# Nanobody variants against a DUF2188 domain-containing protein

Target, a DUF2188 domain-containing protein from Hyphomicrobiales (possibly one domain of it): MVTVQSGRHTYYVVQSFSLADGGYVMDKPIEARSEEAALAAARRLAVTKAVTLAFSRAGDPATGEFDGAVLIFSNGELPEELAGALGV

Starting nanobody, numbered sequentially along the chain: QVQLQESGGGLVQPGGSLRLSCAASGFTFSDYWMSWVRQAPGEGREWVSDISKRGKDKFYADSVKGRFTIARDNVKNTLYLLMDSLKSDDTAVYYCARTKGPLLIYPGLPADHWGQGTQVTVSS

This is the structural model for those sequences.
């Protein structure tokens, strides 16, 4: 079915972090084409990064309305409140 | 109604320090993540830092690591950004923002509310 609905899309994101004094330094996120691409990229980054996440979100960037993130992959010790925000 | 009011900006020499504040009202402050975002003249917005609801988890852009500290006081409903070792590249309008989680996990996504901004100018 061809959708003519604008606005709502699913985004796949790979996010990695480095540890630093007093917190975490977030790397520039990578947007992936698909869940499988996000998983593959996250697994590669996890070899070298302290924390690596891959997740998806469906929503409308024009309105800022997004569903909760759906975790695809995590590696490393997640910060406590970040884990809570992700539902894990 | 949600209000966010930044203050503490100003003119400072390189190597100097400033403390920004963001007074929050109209919502339960401790239920939200808070963020600092800055915008330099002629550029897009640059995410600076996030802090979790209870302030336990703090996140920084690489450009400010080791120099900036985010903090919050959930009794006074105030968000802070302590800026040390300021550089000319830090010159920008700084905004506080209310968010549902770390802004960087939501790339390209706006926070749900923004303050008016406070100008920080670092000049040699």
């Amino acid at each position: 079915m061809v959708t003519v609905q604008s606005g709502r899309h699913t985004y796949y994101v790979v996010q990695s972090f480095s540890l630093a004094d007093g917190g975490y330094v977030m790397d520039k996120p990578i947007e992936a084409r698909s869940e499988e691409a996000a998983l593959a990229a996250a697994r590669r980054l996890a070899v070298t990064k302290a924390v690596t996440l891959a997740f998806s979100r469906a929503g409308d960037p024009a309105t800022g309305e997004f569903d909760g993130a759906v975790l695809i992959f995590s590696n490393g010790e997640l910060p406590e409140e970040l884990a809570g925000a992700l539902g894990v | 109604q949600v209000q966010l009011q930044e203050s503490g900006g100003g003119l400072v020499q390189p190597g100097g320090s400033l403390r920004l504040s963001c007074a929050a009202s109209g919502f339960t402050f401790s239920d939200y993540w808070m963020s600092w975002v800055r915008q330099a003249p002629g550029e897009g917005r640059e995410w600076v830092s996030d802090i979790s609801k209870r302030g336990k988890d703090k996140f920084y852009a690489d450009s400010v690591k080791g120099r900036f500290t985010i903090a919050r006081d959930n009794v006074k409903n105030t968000l802070y950004l302590l800026m040390d070792s300021l550089k000319s590249d830090d010159t920008a309008v700084y905004y506080c923002a209310r968010t549902k989680g770390p802004l960087l996990i939501y790339p390209g996504l706006p926070a749900d509310h923004w303050g008016q901004g406070t100008q920080v100018t670092v000049s040699s």

All structures and binding outcomes here are predicted from modeled interfaces rather than measured.

## R54F

The CDR2 swap R54F is expected to reduce affinity relative to the starting design, the initial reference. Binder R54 forms salt bridges with target E80 and E81, which phenylalanine cannot do. The mutant cannot be placed reliably, so this explanation is an inference.

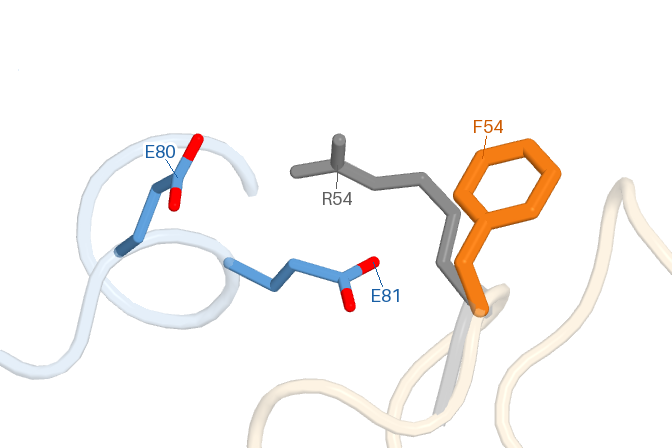
R54F overlaid on the reference pose, with the old side chain gray, the new one orange and target E80 and E81 blue. Only one of the repeated predictions is pictured each time, with dashes for its possible hydrogen bonds; only those that persist from model to model count as bonds in the text.

## D57K

D57K, also in CDR2, lowers predicted affinity. Binder D57 lies against target P79 and hydrogen-bonds to the backbone of E81 and L82. Lysine's position is uncertain, but those bonds may matter more than relieving the charge repulsion with target E81.

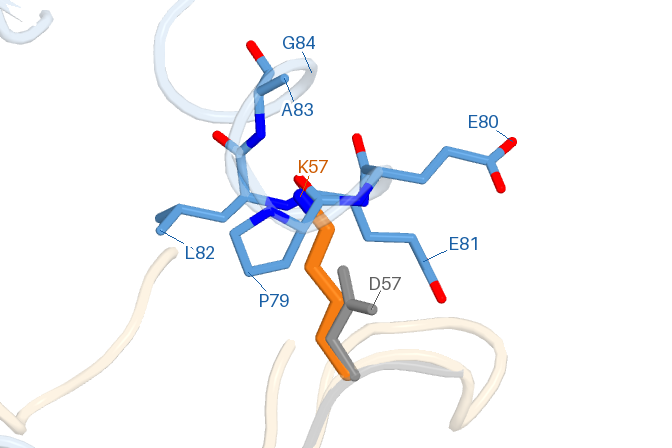
D57K overlaid on the reference pose, beside target residues P79 through G84.

## G101E

G101E, in CDR3, is expected to enhance affinity greatly and becomes the reference. Glycine has no stable contact, whereas glutamate forms a salt bridge with target R57, meets G68 and hydrogen-bonds to the A69 backbone. The pose shifts, and binder L103 gains target Q15, F17 and L82, suggesting that the charge pair anchors the loop.

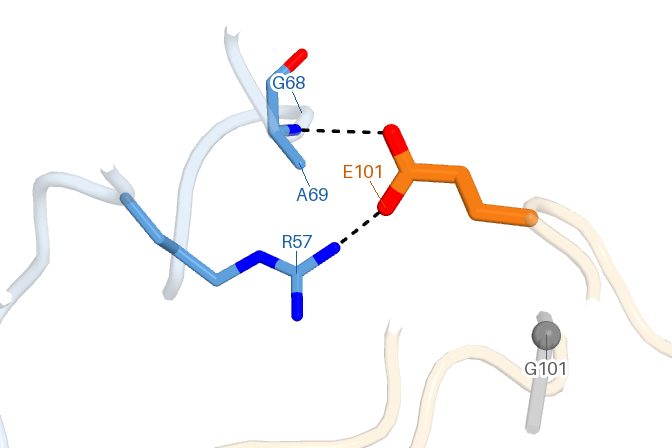
G101E with target R57, G68 and A69.

## R54N

A large drop in affinity is predicted for R54N. Asparagine hydrogen-bonds to target E81 but gives up the salt bridges to E80 and E81. Together with R54F, this suggests that the acidic patch favors a positive partner here.

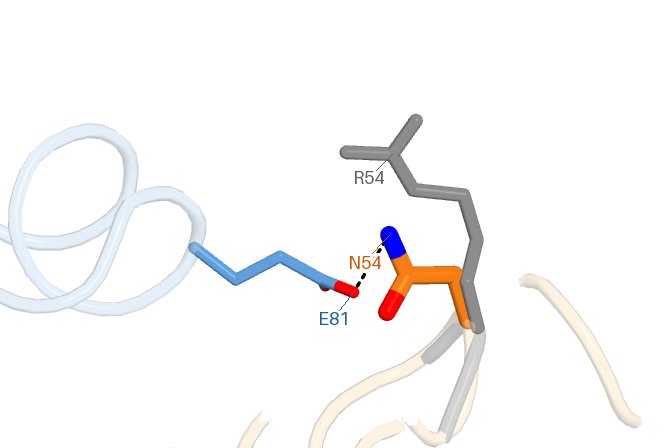
R54N with target E81.

## L104Y

The CDR3 swap L104Y leaves expected affinity about the same and is not kept. Leucine rests against target F55, A69 and L86, while tyrosine only grazes R57. New CDR2 hydrogen bonds to target E80 and E81 may compensate.

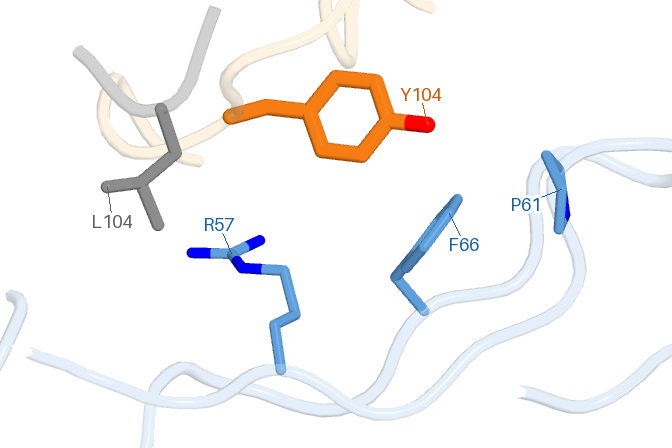
L104Y with target R57, P61 and F66.

## L104F

L104F is expected to reduce affinity sharply. The ring moves to target Q15, F17, M26 and L82, and binder E101 loses its hold on target G68 and A69. Since tyrosine is tolerated, this rearrangement is a likelier cause than ring size alone.

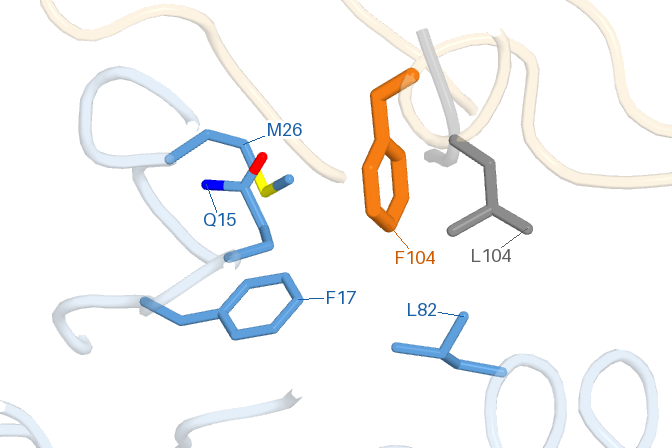
L104F with target Q15, F17, M26 and L82.

## S52K + F59W

Predicted affinity falls steeply with S52K + F59W, both in CDR2. In the reference, S52 hydrogen-bonds to target E81, and F59 nestles among target F17, Y24 and L82. Larger side chains may crowd these sites, but the mutant has no dependable pose and neither swap is tested alone.

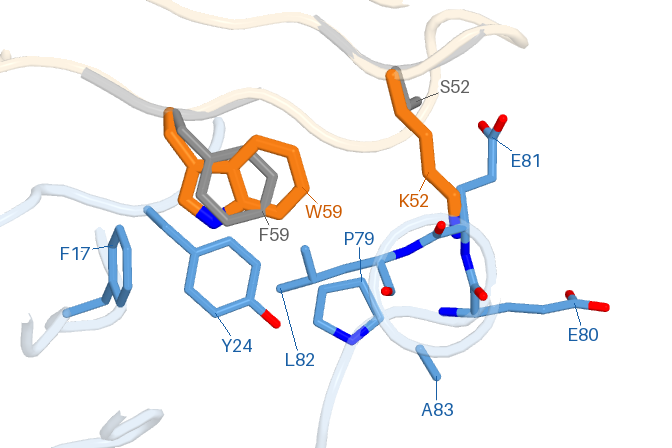
S52K + F59W overlaid on the reference pose, with target F17, Y24 and P79 through A83.

## E101K + Y106L

The CDR3 mutant E101K + Y106L is expected to bind far more weakly. Lysine replaces the salt bridge to target R57 with a like charge. Binder Y106 contacts target V13, P29 and E31 and hydrogen-bonds to E31 and R57, while leucine keeps only V13. Either loss could contribute.

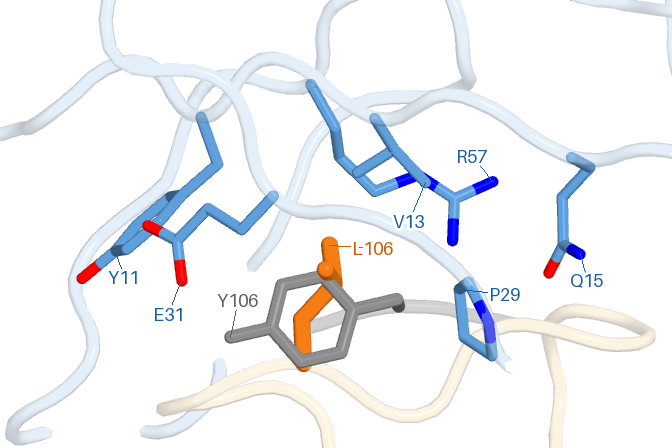
Y106L with target Y11, V13, Q15, P29, E31 and R57.

## E101D + G108A

E101D + G108A makes little difference to predicted affinity, so the reference stands. The shorter aspartate keeps the salt bridge to target R57 but loses G68 and A69, while alanine settles against target F66. Negative charge may be the main need at binder position 101, although the swaps could offset each other.

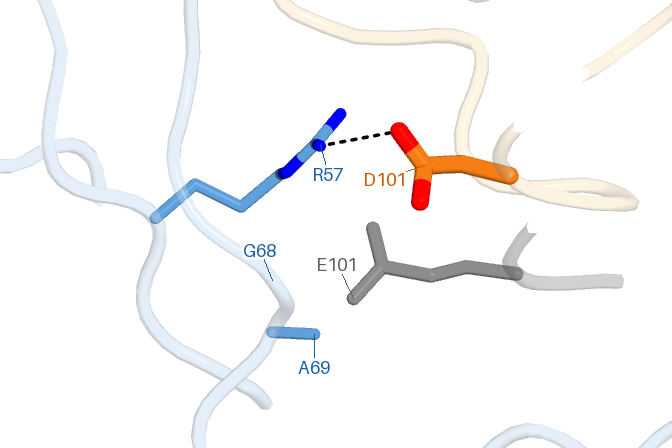
E101D with target R57, G68 and A69.

## K56Y + P107L

K56Y + P107L is expected to enhance affinity, and both swaps are carried forward. In CDR2, Y56 lies against target E81 and bonds to it through the backbone, where lysine made only glancing contact. In CDR3, L107 trades proline's contacts with target Y11, R57 and F66 for the nonpolar V2, V13, P29 and F55, adding a backbone hydrogen bond with V2. Together these gains appear to outweigh the loss of binder E101's salt bridge.

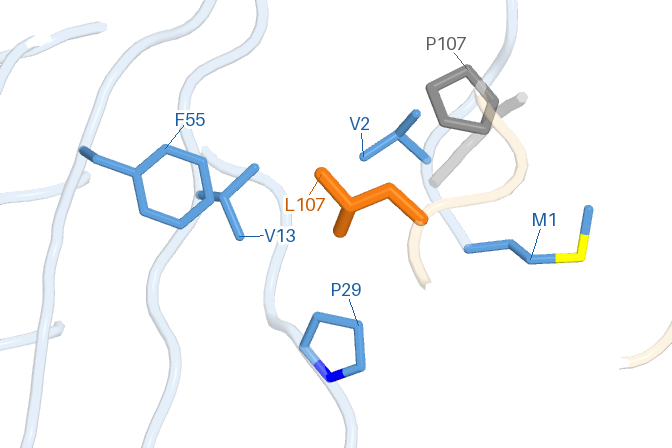
P107L with target M1, V2, V13, P29 and F55.

## L107G

With L107G, expected affinity drops sharply. Glycine holds none of leucine's contacts with target V2, V13, P29 and F55, and the return of binder E101's salt bridge does not make up for it. Lost nonpolar surface and a looser loop are plausible causes.

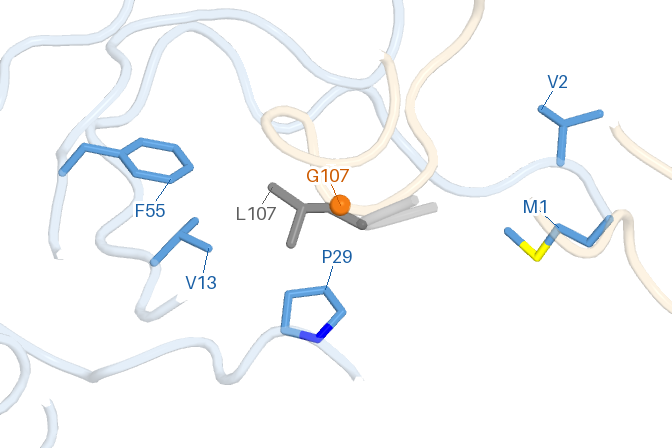
L107G with target M1, V2, V13, P29 and F55.

## L109G

L109G, further along CDR3, is predicted to reduce affinity greatly. Leucine covers target V2, Y11 and F66, whereas glycine makes no lasting contact. Binder P102, L103 and L104 also lose contacts, suggesting that L109 supports the wider loop.

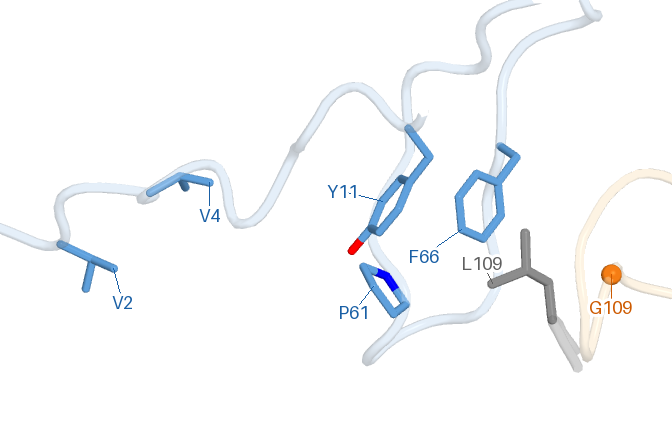
L109G with target V2, V4, Y11, P61 and F66.

## L104V

Lower affinity is expected for L104V. In this reference, leucine sits against target R57 and F66. Valine only brushes target R57, probably because it lacks the reach, and binder P110 also loses target F66.

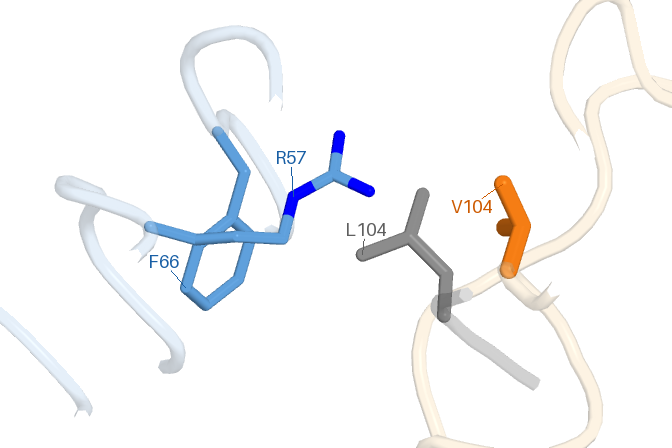
L104V with target R57 and F66.

## L107P + G108P

L107P + G108P reduces predicted affinity. Proline has no amide hydrogen, and position 107 loses its backbone bond with target V2, returning to Y11 and F66. Binder P108 also meets target F66, but the pose shifts and binder G55 and Y56 release target E81. The effects of the two prolines cannot be separated.

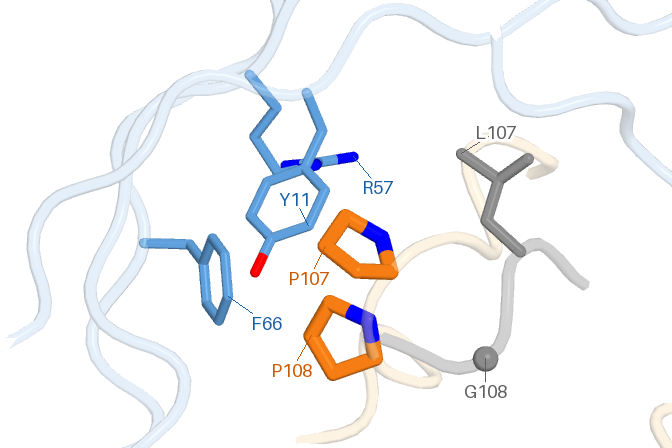
L107P + G108P with target Y11, R57 and F66.

## L103V

The CDR3 swap L103V is expected to enhance affinity and joins the reference. Valine keeps target L82, exchanges F55 for F17 and makes a backbone hydrogen bond to Q15. Binder E101 regains its salt bridge and W33 reaches target A85, although binder Y56 loses target E81. The smaller side chain may let the loop seat more favorably.

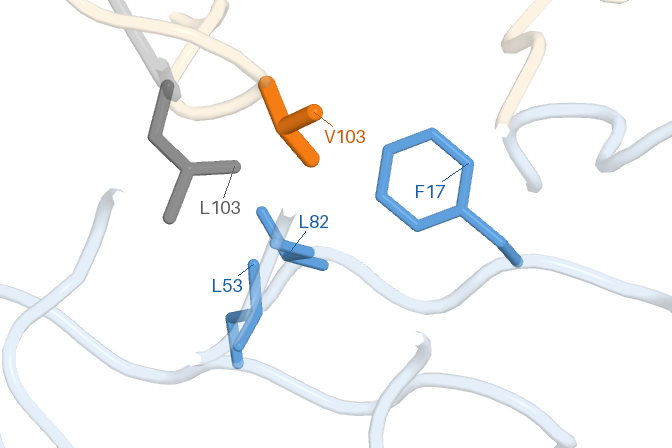
L103V with target F17, L53 and L82.

## S52T + Y106V

A large loss of affinity is predicted for S52T + Y106V. Threonine preserves serine's hydrogen bond to target E81, but valine loses tyrosine's contacts with target V13, Q15, P29, E31 and R57. This points toward binder position 106, though no single swap confirms it.

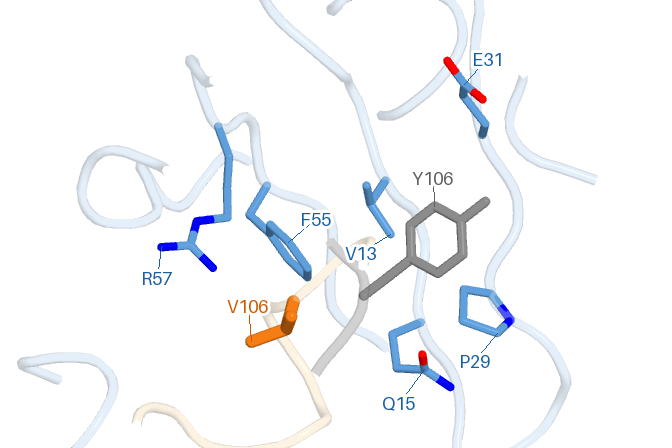
Y106V with target V13, Q15, P29, E31, F55 and R57.

## V103T

V103T is expected to reduce affinity greatly. Threonine is similar in shape to valine, yet it leaves target F17 and L82, loses the backbone bond to Q15 and merely skims M26. Its hydroxyl is probably ill suited to that nonpolar patch.

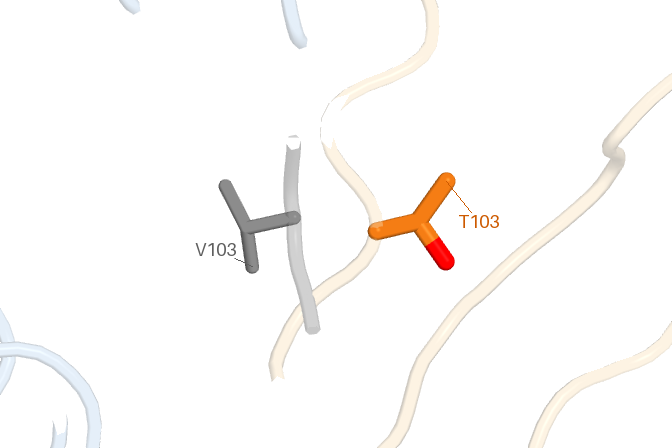
V103T, with the reference overlaid on the mutant's pose and no target residue drawn.

## Final design

The best design carries K56Y + G101E + L103V + P107L, and its predicted affinity is far higher than that of the start.

Final nanobody: QVQLQESGGGLVQPGGSLRLSCAASGFTFSDYWMSWVRQAPGEGREWVSDISKRGYDKFYADSVKGRFTIARDNVKNTLYLLMDSLKSDDTAVYYCARTKEPVLIYLGLPADHWGQGTQVTVSS

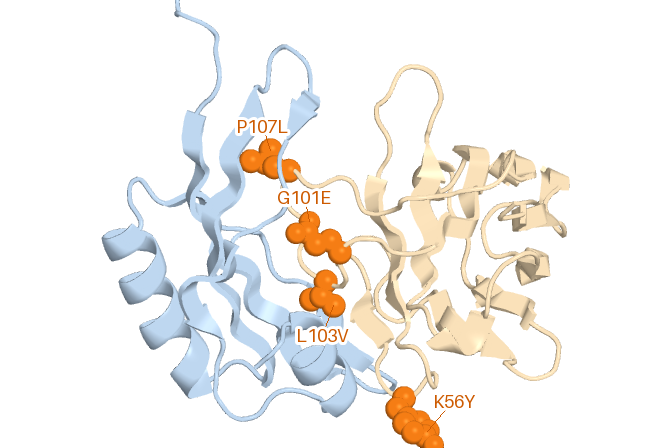
The final complex, with the target pale blue, the binder pale orange and side chains that differ from the start as orange spheres.

## What the predictions favor

In CDR3, the predictions favor an acidic residue at 101 facing target R57, and a compact nonpolar residue at 103 against target F17 and L82. Leucine suits 104, 107 and 109, although 104 tolerates tyrosine and L109 has no steady contact in the final model. Tyrosine at 106 offers a ring to target V13 and P29 and a hydrogen bond to E31, but its support comes only from paired swaps.

In CDR2, the favored pattern is a small hydroxyl side chain at 52, arginine at 54 and aspartate at 57, all around target E81. Binder F59 lies against target F17, Y24 and L82. Binder W33 and W47 add untested nonpolar contacts, while the backbones of K58 and Y60 pair with the target strand at Y24 and M26.

The models disfavor removing the charge at binder position 54, placing lysine at 57, adding polarity at 103, using phenylalanine or valine at 104, and cutting 107 or 109 back to glycine. Paired swaps that enlarge 52 and 59, remove the ring at 106 or put prolines at 107 and 108 are also expected to reduce affinity.